The only tryptophan in this acyl carrier protein sits on a helix, within the surface that the binder covers. The protein comes from Streptomycetaceae, and the binder is an antibody Fv. All structures and binding effects described here are computed, and none has been measured.

Target sequence: MHVPPKEKLIEELREFYASELEYPVDVVTADSEFEAELGVDSLHQITLLGWALERYGFSDVIDGLRAPEYATVTAVADLVLSLAEDR

Starting design: VH: QVQLVQSGAEVKKPGSSVKVSCKASGYTVSDYRLHWVRQAPGQGLEWIGWIYLEFGETEYNEKFKGKATITADESTNTAYMELSSLRSEDTAVYYCARMTIKDPESYWGQGTLVTVSS VL: DIQMTQSPSTLSASVGDRVTITCRSSQSSSLLIQLSISEWYQQKPGKAPKLLIYKASNLGSGVPARFSGSGSGTEFTLTISSLQPDDFATYYCFQRYYRRGTFGQGTKVEVK

Computed backbone of the complex, before any changes:
Amino acid sequence: MHVPPKEKLIEELREFYASELEYPVDVVTADSEFEAELGVDSLHQITLLGWALERYGFSDVIDGLRAPEYATVTAVADLVLSLAEDR
Amino acid sequence: QVQLVQSGAEVKKPGSSVKVSCKASGYTVSDYRLHWVRQAPGQGLEWIGWIYLEFGETEYNEKFKGKATITADESTNTAYMELSSLRSEDTAVYYCARMTIKDPESYWGQGTLVTVSS
Amino acid sequence: DIQMTQSPSTLSASVGDRVTITCRSSQSSSLLIQLSISEWYQQKPGKAPKLLIYKASNLGSGVPARFSGSGSGTEFTLTISSLQPDDFATYYCFQRYYRRGTFGQGTKVEVK
């Protein structure tokens, strides 16, 4: 199991979200707001968050999460890093 | 105007292979996931897999792993699906499709009938 | 491991009827299967499928308002509020999971 340092993790997550949303990678910045800027509603956000967590081996964590708390790639990266710290 | 045009109908013998093409126009094929879907005569739709060249990614329905190979050529804006070890139950119409999760429209090829008979 | 059950398989209806079609995925211990996004497609004989509903409840381009979709998790519904002659067709749900997707077996809506 490895979670890369924050800068690389953000890059990997930007590519993940761009791939799943089928946007050009340069449209999905670290601080792009999923709903306001990328048009991703709350239900779709929680789905994508769950899929992102699966990539890094945290698929069993989703029950306590709320999508508005993790509204950017940076916020998701910070979550992944905090989960990796607890391991 | 996005358009997907597929190669023509094929008649094949059991044990052979077939390669169906899907030429995209109106967009760059590498920019979106391109799906393959089949429909046996009188039956429902069955998802085969997708390719996303921009990210170097493919994904397959488990049923079709080792059976189907999806590729694409950016220089000709064309995707391909090859089926190996054909059997009579592979007789179906095969579609390519751009089925983007967030788009209000999907784009489908006209379908390619592959008939497998002795 | 992913199973999609669409009901009914065949439905006889008259113009003006309210039609409801349900798509249910199998329950799984994996949370990923429960985190799915549904679409609905219409298909007429000899033609490619046409998108009706995406992301569970959004109308596809040019789709009449009599079509609606609802549901989340493992159960999704397509409703036609007042069936029109153009609506006699076969309907498929498509459920997207992480990296993959599965069609339901289809529902044929026939004239009564």
């Amino acid at each position: 199991m490895h979670v890369p340092p924050k800068e690389k993790l953000i890059e990997e997550l930007r590519e993940f979200y761009a791939s799943e949303l089928e946007y050009p990678v340069d449209v999905v910045t670290a601080d792009s707001e999923f709903e306001a800027e990328l048009g991703v509603d709350s239900l779709h956000q929680i789905t994508l968050l769950g899929w992102a967590l699966e990539r890094y081996g945290f698929s069993d964590v989703i029950d306590g999460l709320r999508a508005p708390e993790y509204a950017t790639v940076t916020a998701v990266a910070d979550l992944v890093l905090s989960l990796a710290e607890d391991r | 105007q996005v358009q997907l045009v597929q190669s023509g109908a094929e008649v094949k013998k059991p044990g052979s292979s077939v390669k169906v093409s899907c030429k995209a126009s109106g967009y760059t094929v590498s920019d979106y996931r391109l799906h393959w879907v089949r429909q046996a005569p009188g039956q429902g739709l069955e998802w085969i897999g997708w390719i996303y060249l921009e990210f170097g990614e493919t994904e397959y329905n488990e049923k079709f792993k080792g059976k189907a190979t999806i590729t694409a050529d950016e220089s000709t804006n064309t995707a391909y699906m090859e089926l190996s070890s054909l059997r009579s139950e592979d007789t179906a119409v095969y579609y390519c499709a751009r089925m983007t999760i967030k788009d209000p429209e999907s784009y489908w090829g006209q379908g390619t009938l592959v008939t497998v008979s002795s | 491991d992913i199973q999609m059950t669409q009901s009914p398989s065949t439905l006889s209806a008259s113009v003006g009827d309210r039609v409801t079609i349900t798509c249910r995925s199998s329950q799984s211990s994996s949370l990923l299967i429960q985190l799915s996004i549904s679409e609905w497609y219409q298909q007429k004989p000899g033609k490619a499928p046409k998108l009706l509903i995406y992301k569970a409840s959004n109308l596809g381009s040019g789709v009449p308002a009599r079509f609606s979709g609802s549901g989340s998790g493992t159960e999704f519904t397509l409703t036609i509020s007042s069936l029109q002659p153009d609506d006699f067709a076969t309907y498929y749900c498509f459920q997207r999971y992480y990296r993959r997707g599965t069609f339901g077996q289809g529902t044929k809506v026939e004239v009564k």

Numbering runs sequentially along each chain, not by an antibody scheme. Binder residues are labelled heavy or light, and unlabelled residues are the target's. At the start, the heavy chain mainly covers the helix bearing S19 and E20 and the following loop with E22. The light chain lies along the helical stretch from H44 to R55, including the tryptophan, W51. Each design makes one replacement in the incumbent, the best design so far.

## Design 1: light S36A

Put simply, light S36A is predicted to leave binding about as it was. Neither serine nor alanine keeps up a contact with the target from this CDR-L1 position. The backbone hydrogen bond from neighbouring light L35 to W51 disappears, at no apparent cost. The starting design remains the incumbent.

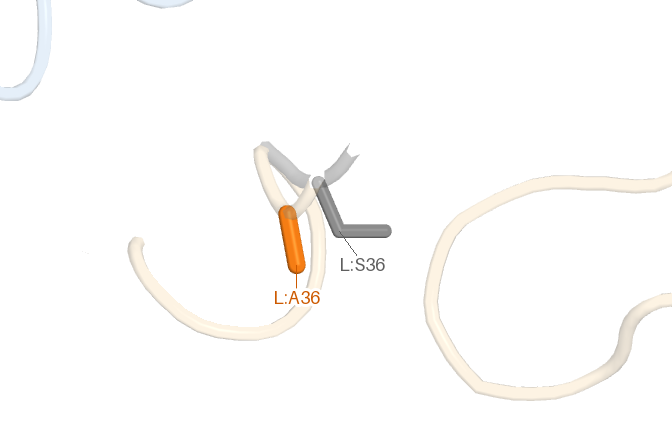
Light S36A, with the old side chain gray and the new one orange; target residues, otherwise blue, are too distant to appear. Throughout, dashed lines are the polar contacts of just the one model drawn; the discussion ignores those that don't recur across predictions.

## Design 2: light L31M

One would expect the light L31M variant to bind about as tightly as the incumbent. The CDR-L1 leucine rests against I62, and methionine keeps that contact while also reaching D60. Either greasy side chain seems adequate here, and the leucine stays.

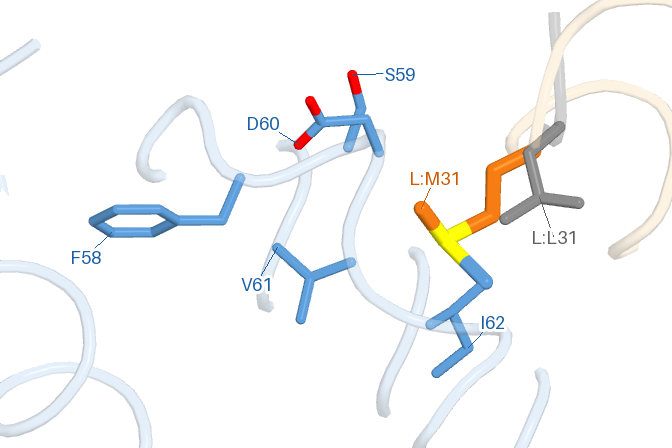
Light L31M beside the target stretch from F58 to I62.

## Design 3: light Y98H

With light Y98H introduced, predicted affinity falls sharply. The CDR-L3 tyrosine lies against W51 and E54, which the smaller, more polar histidine hardly reaches. Across the interface, heavy K102 gains a hydrogen bond to the L21 backbone, but heavy Y32 loses its packing against E22, and heavy R33 its packing against E20 and E22. The larger ring may help seat the whole Fv, and it is retained.

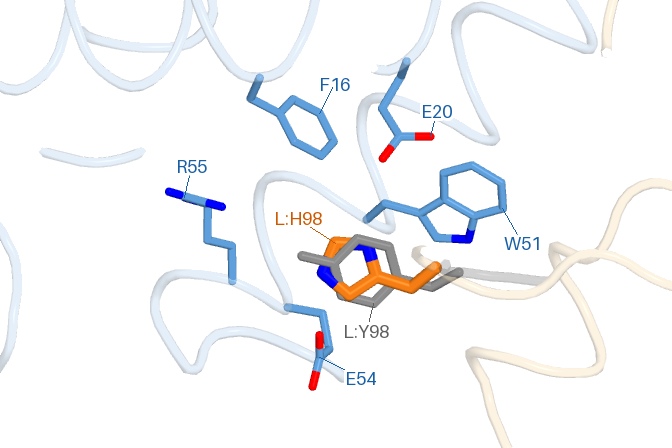
Light Y98H with F16, E20, W51, E54 and R55.

## Design 4: heavy R33I

The calculations indicate that heavy R33I strongly disfavors complex formation. This CDR-H1 arginine forms a salt bridge with E20, a hydrogen bond to S19 and a backbone hydrogen bond with E22, and it lies against both glutamates. Isoleucine lacks the charge and reach that suit this acidic patch, a likely reason for the drop. The variant cannot be placed reliably on the target, so its contacts are unknown. Arginine stays.

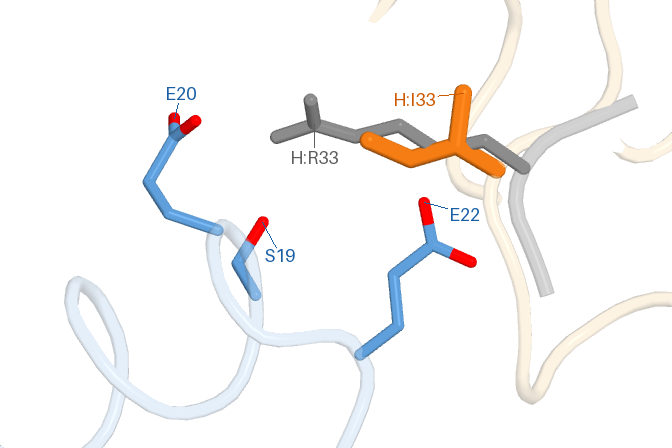
Heavy R33I with S19, E20 and E22.

## Design 5: light I37M

With light I37M, the modelled complex seems more tightly bound. The CDR-L1 isoleucine touches H44 and T47, whereas methionine touches just T47 in this model, and the light L35 backbone hydrogen bond to W51 is lost. These contacts do not explain the gain, though an unbranched, flexible side chain may fit the helix surface more comfortably. This design becomes the incumbent.

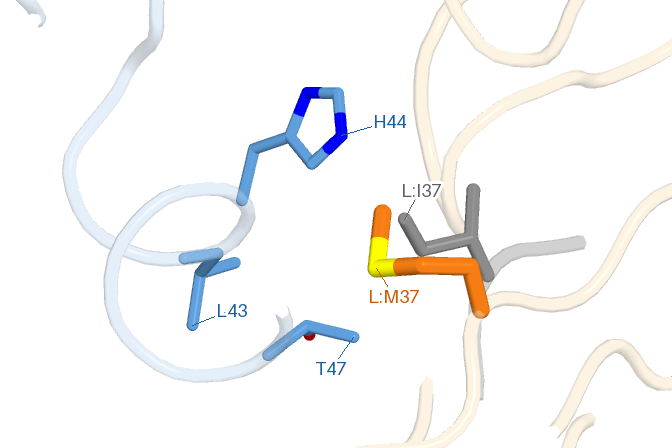
Light I37M with L43, H44 and T47.

## Design 6: light S29N

In short, light S29N is predicted to leave the binder sticking about as well as before. Neither residue makes a lasting target contact from this part of CDR-L1. Nearby, light L31 slips away from S59 and I62, and light L32 from E54, which suggests that these peripheral contacts contribute little. The replacement is not kept.

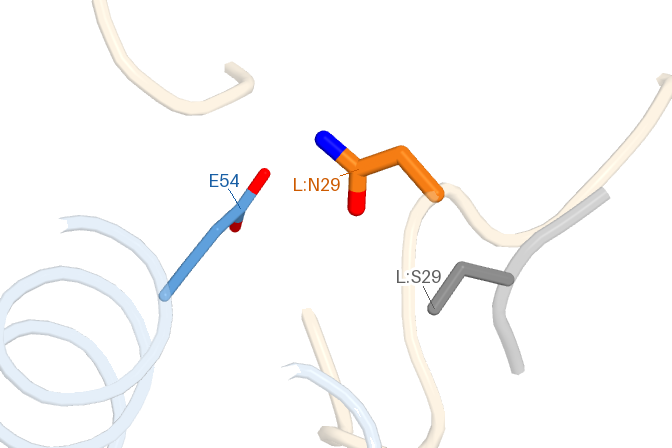
Light S29N with E54.

## Design 7: heavy Y32Q

The heavy Y32Q variant is expected to bind more weakly than the incumbent. The CDR-H1 tyrosine lies against E22, while glutamine only grazes it. An amide could in principle hydrogen bond to the glutamate, but here the flexible chain seems a poor substitute for a flat ring. The incumbent is unchanged.

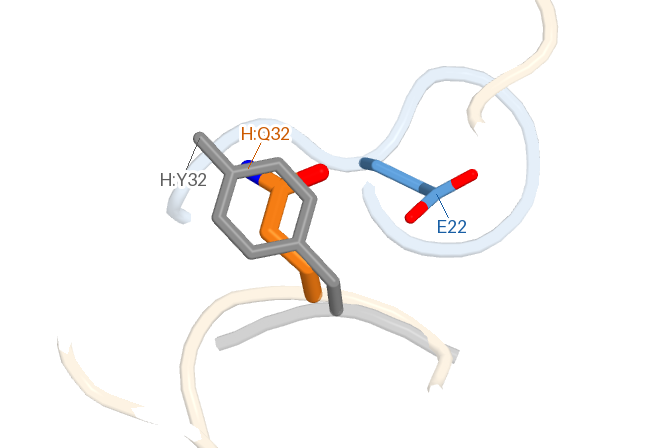
Heavy Y32Q with E22.

## Design 8: light Y98F

Once light Y98F is introduced, computed affinity falls. In the incumbent, the tyrosine contacts F16, W51 and E54 and hydrogen bonds to R55. Phenylalanine preserves the packing but has no hydroxyl for that bond, and light L32 also leaves E54. The hydroxyl therefore appears to add something beyond the ring, and tyrosine stays.

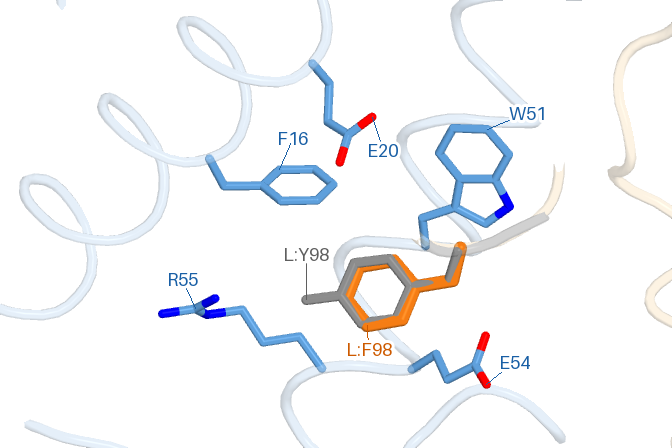
Light Y98F with F16, E20, W51, E54 and R55.

## Design 9: light Y98I

According to the calculations, light Y98I strongly disfavors the complex. Isoleucine still meets W51 and E54 but gives up F16 and the hydrogen bond to R55. Light M37 picks up W51, while heavy Y32 comes off E22. Alongside histidine and phenylalanine, this suggests that a six-membered aromatic ring matters most here and the hydroxyl adds to it. The replacement is dropped.

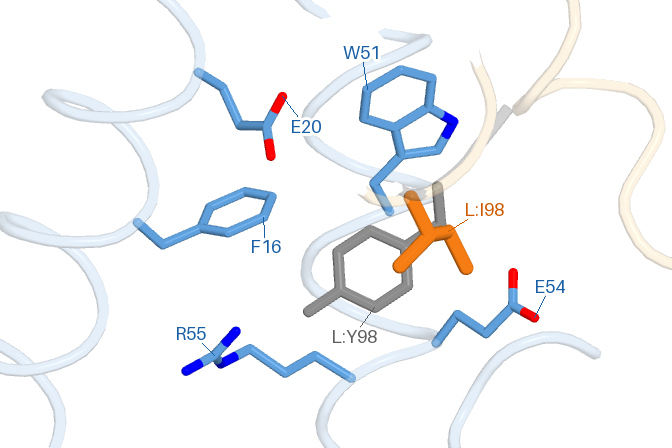
Light Y98I with F16, E20, W51, E54 and R55.

## Design 10: heavy E57N

With heavy E57N, the predicted complex seems much more loosely bound. The CDR-H2 glutamate hydrogen bonds to S19, and the shorter, neutral asparagine scarcely reaches that serine. Heavy F55 gains contact with E15, but heavy T100 loses its packing against E22 and light L35 against I62. Length, charge or both may be responsible, since they change together. Glutamate is retained.

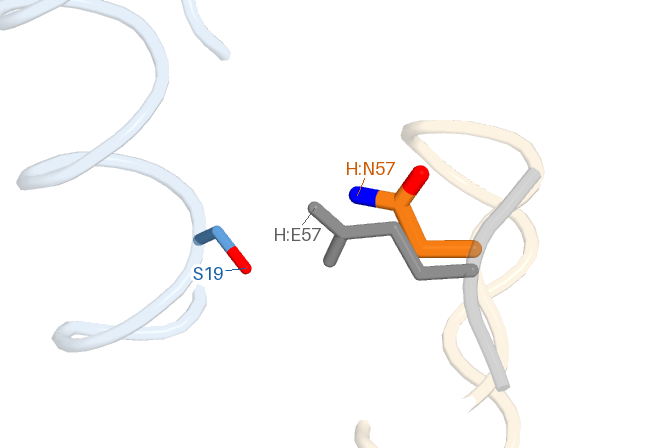
Heavy E57N with S19.

## Design 11: heavy F55I

Put simply, heavy F55I is predicted to make the binder stick less tightly. The CDR-H2 phenylalanine covers A18, S19 and V25, whereas isoleucine meets only E15, and the Fv settles into a different position. Heavy D31 and heavy Y32 now touch P24, and heavy Y52 hydrogen bonds to the Y23 backbone. In exchange, heavy Y52 leaves E22, and the hydrogen bonds of heavy R33 with E22 and heavy E57 with S19 break. A broad ring probably keeps those polar partners aligned, and phenylalanine stays.

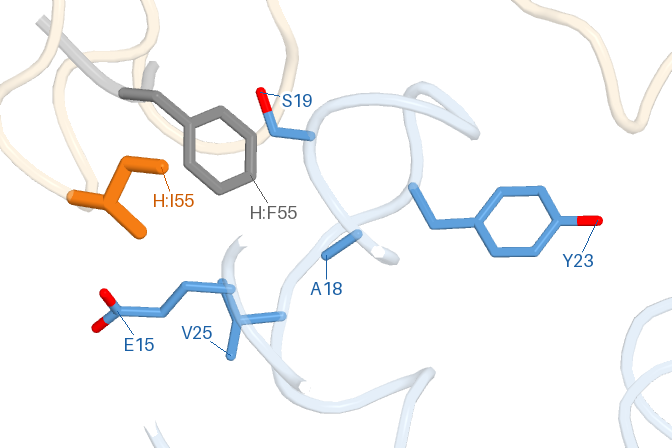
Heavy F55I with E15, A18, S19, Y23 and V25.

## Design 12: heavy Y32H

One would expect the heavy Y32H variant to bind more tightly than the incumbent. Histidine lies against E22 as tyrosine does, and adds a hydrogen bond to it. Given the glutamine result, polarity alone seems insufficient: the likely advantage is a rigid ring that holds a donor where the glutamate can use it. This design takes over as the incumbent, carrying light I37M with it.

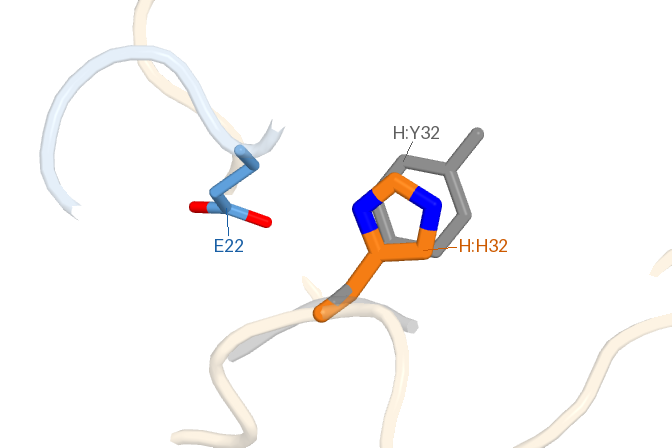
Heavy Y32H with E22.

## Design 13: light Q34L

With light Q34L introduced, predicted affinity holds roughly steady. The CDR-L1 glutamine has no persistent target contact, while the leucine variant makes a backbone hydrogen bond with T47. That bond does not use the leucine side chain and brings no evident net gain, so glutamine stays.

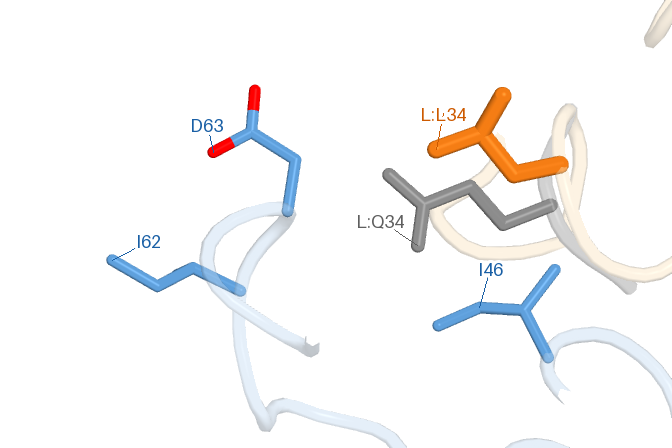
Light Q34L with I46, I62 and D63.

## Design 14: heavy F55Y

The calculations indicate that heavy F55Y is about neutral toward complex formation. In the current incumbent, phenylalanine contacts E15, A18, S19 and V25. Tyrosine keeps A18 and S19 and trades the remaining packing for hydrogen bonds to the backbone of Y23 and V25. The exchange appears even, consistent with the ring being the feature that isoleucine lacks. The incumbent stands.

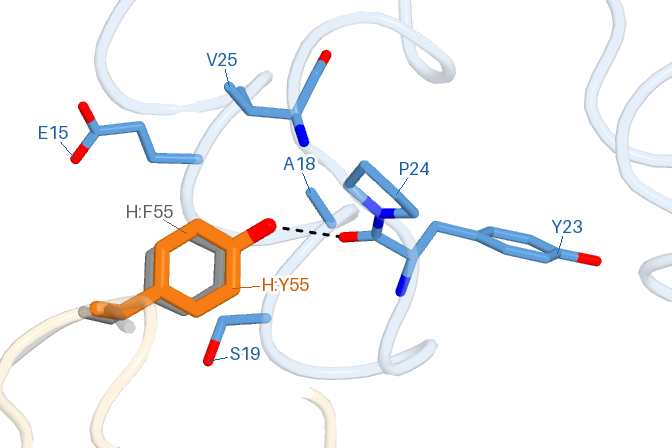
Heavy F55Y with E15, A18, S19, Y23, P24 and V25.

## Design 15: light R96K

With light R96K, the modelled complex seems about as tightly bound. Both arginine and lysine merely brush W51 from CDR-L3. Heavy I101 gains L21 and E22, and heavy K102 hydrogen bonds to Y23, while heavy T100 lets go of E22 and heavy R33 loses its packing against E20. These changes apparently balance, and the replacement is not kept.

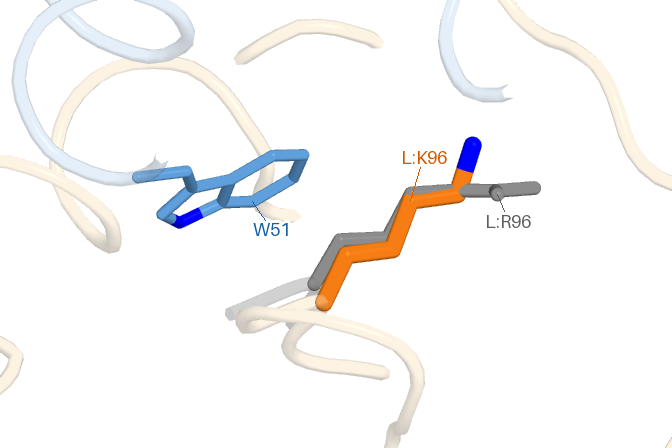
Light R96K with W51.

## What this target wants

The best design overall is design 12, which combines light I37M and heavy Y32H and is predicted to bind far better than the start, with a confidently modelled interface.

Final design: VH: QVQLVQSGAEVKKPGSSVKVSCKASGYTVSDHRLHWVRQAPGQGLEWIGWIYLEFGETEYNEKFKGKATITADESTNTAYMELSSLRSEDTAVYYCARMTIKDPESYWGQGTLVTVSS VL: DIQMTQSPSTLSASVGDRVTITCRSSQSSSLLIQLSMSEWYQQKPGKAPKLLIYKASNLGSGVPARFSGSGSGTEFTLTISSLQPDDFATYYCFQRYYRRGTFGQGTKVEVK

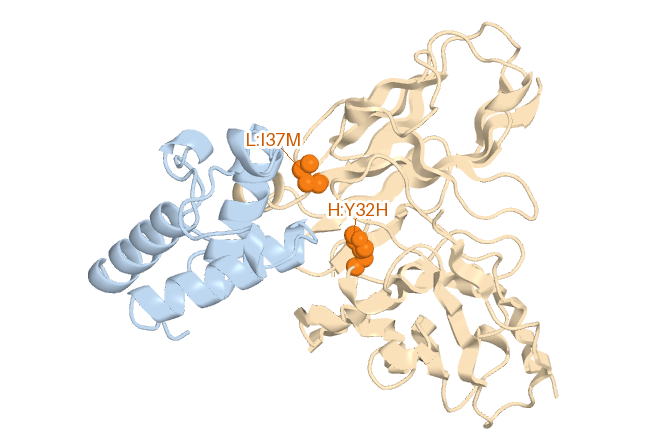
The whole final complex, with the target pale blue, the binder pale orange and the side chains that differ from the start as orange spheres.

Around S19, E20 and E22, the predictions favor well-placed polar partners: arginine at heavy 33 for the salt bridge, glutamate at heavy 57 for the serine, and histidine at heavy 32 to lie against E22 and hydrogen bond to it. Heavy 55 calls for an aromatic ring over A18 and S19, either phenylalanine or tyrosine.

On the light chain, they favor tyrosine at light 98, against W51, E54 and R55, and methionine at light 37, which contacts L43 and T47 in the final model. That model also shows a salt bridge from light K55 to D41, though no replacement tests its worth. Light 29, 31, 34, 36 and 96 each tolerate the one replacement tried, without benefit.

The predictions argue against swapping the rings at heavy 55 and light 98 for isoleucine, putting histidine or phenylalanine at light 98, or using glutamine at heavy 32. They weigh heavily against the shorter, uncharged replacements tried at heavy 33 and heavy 57. An extra contact is not enough reason to keep a replacement, since several designs gain one with no improvement in predicted binding.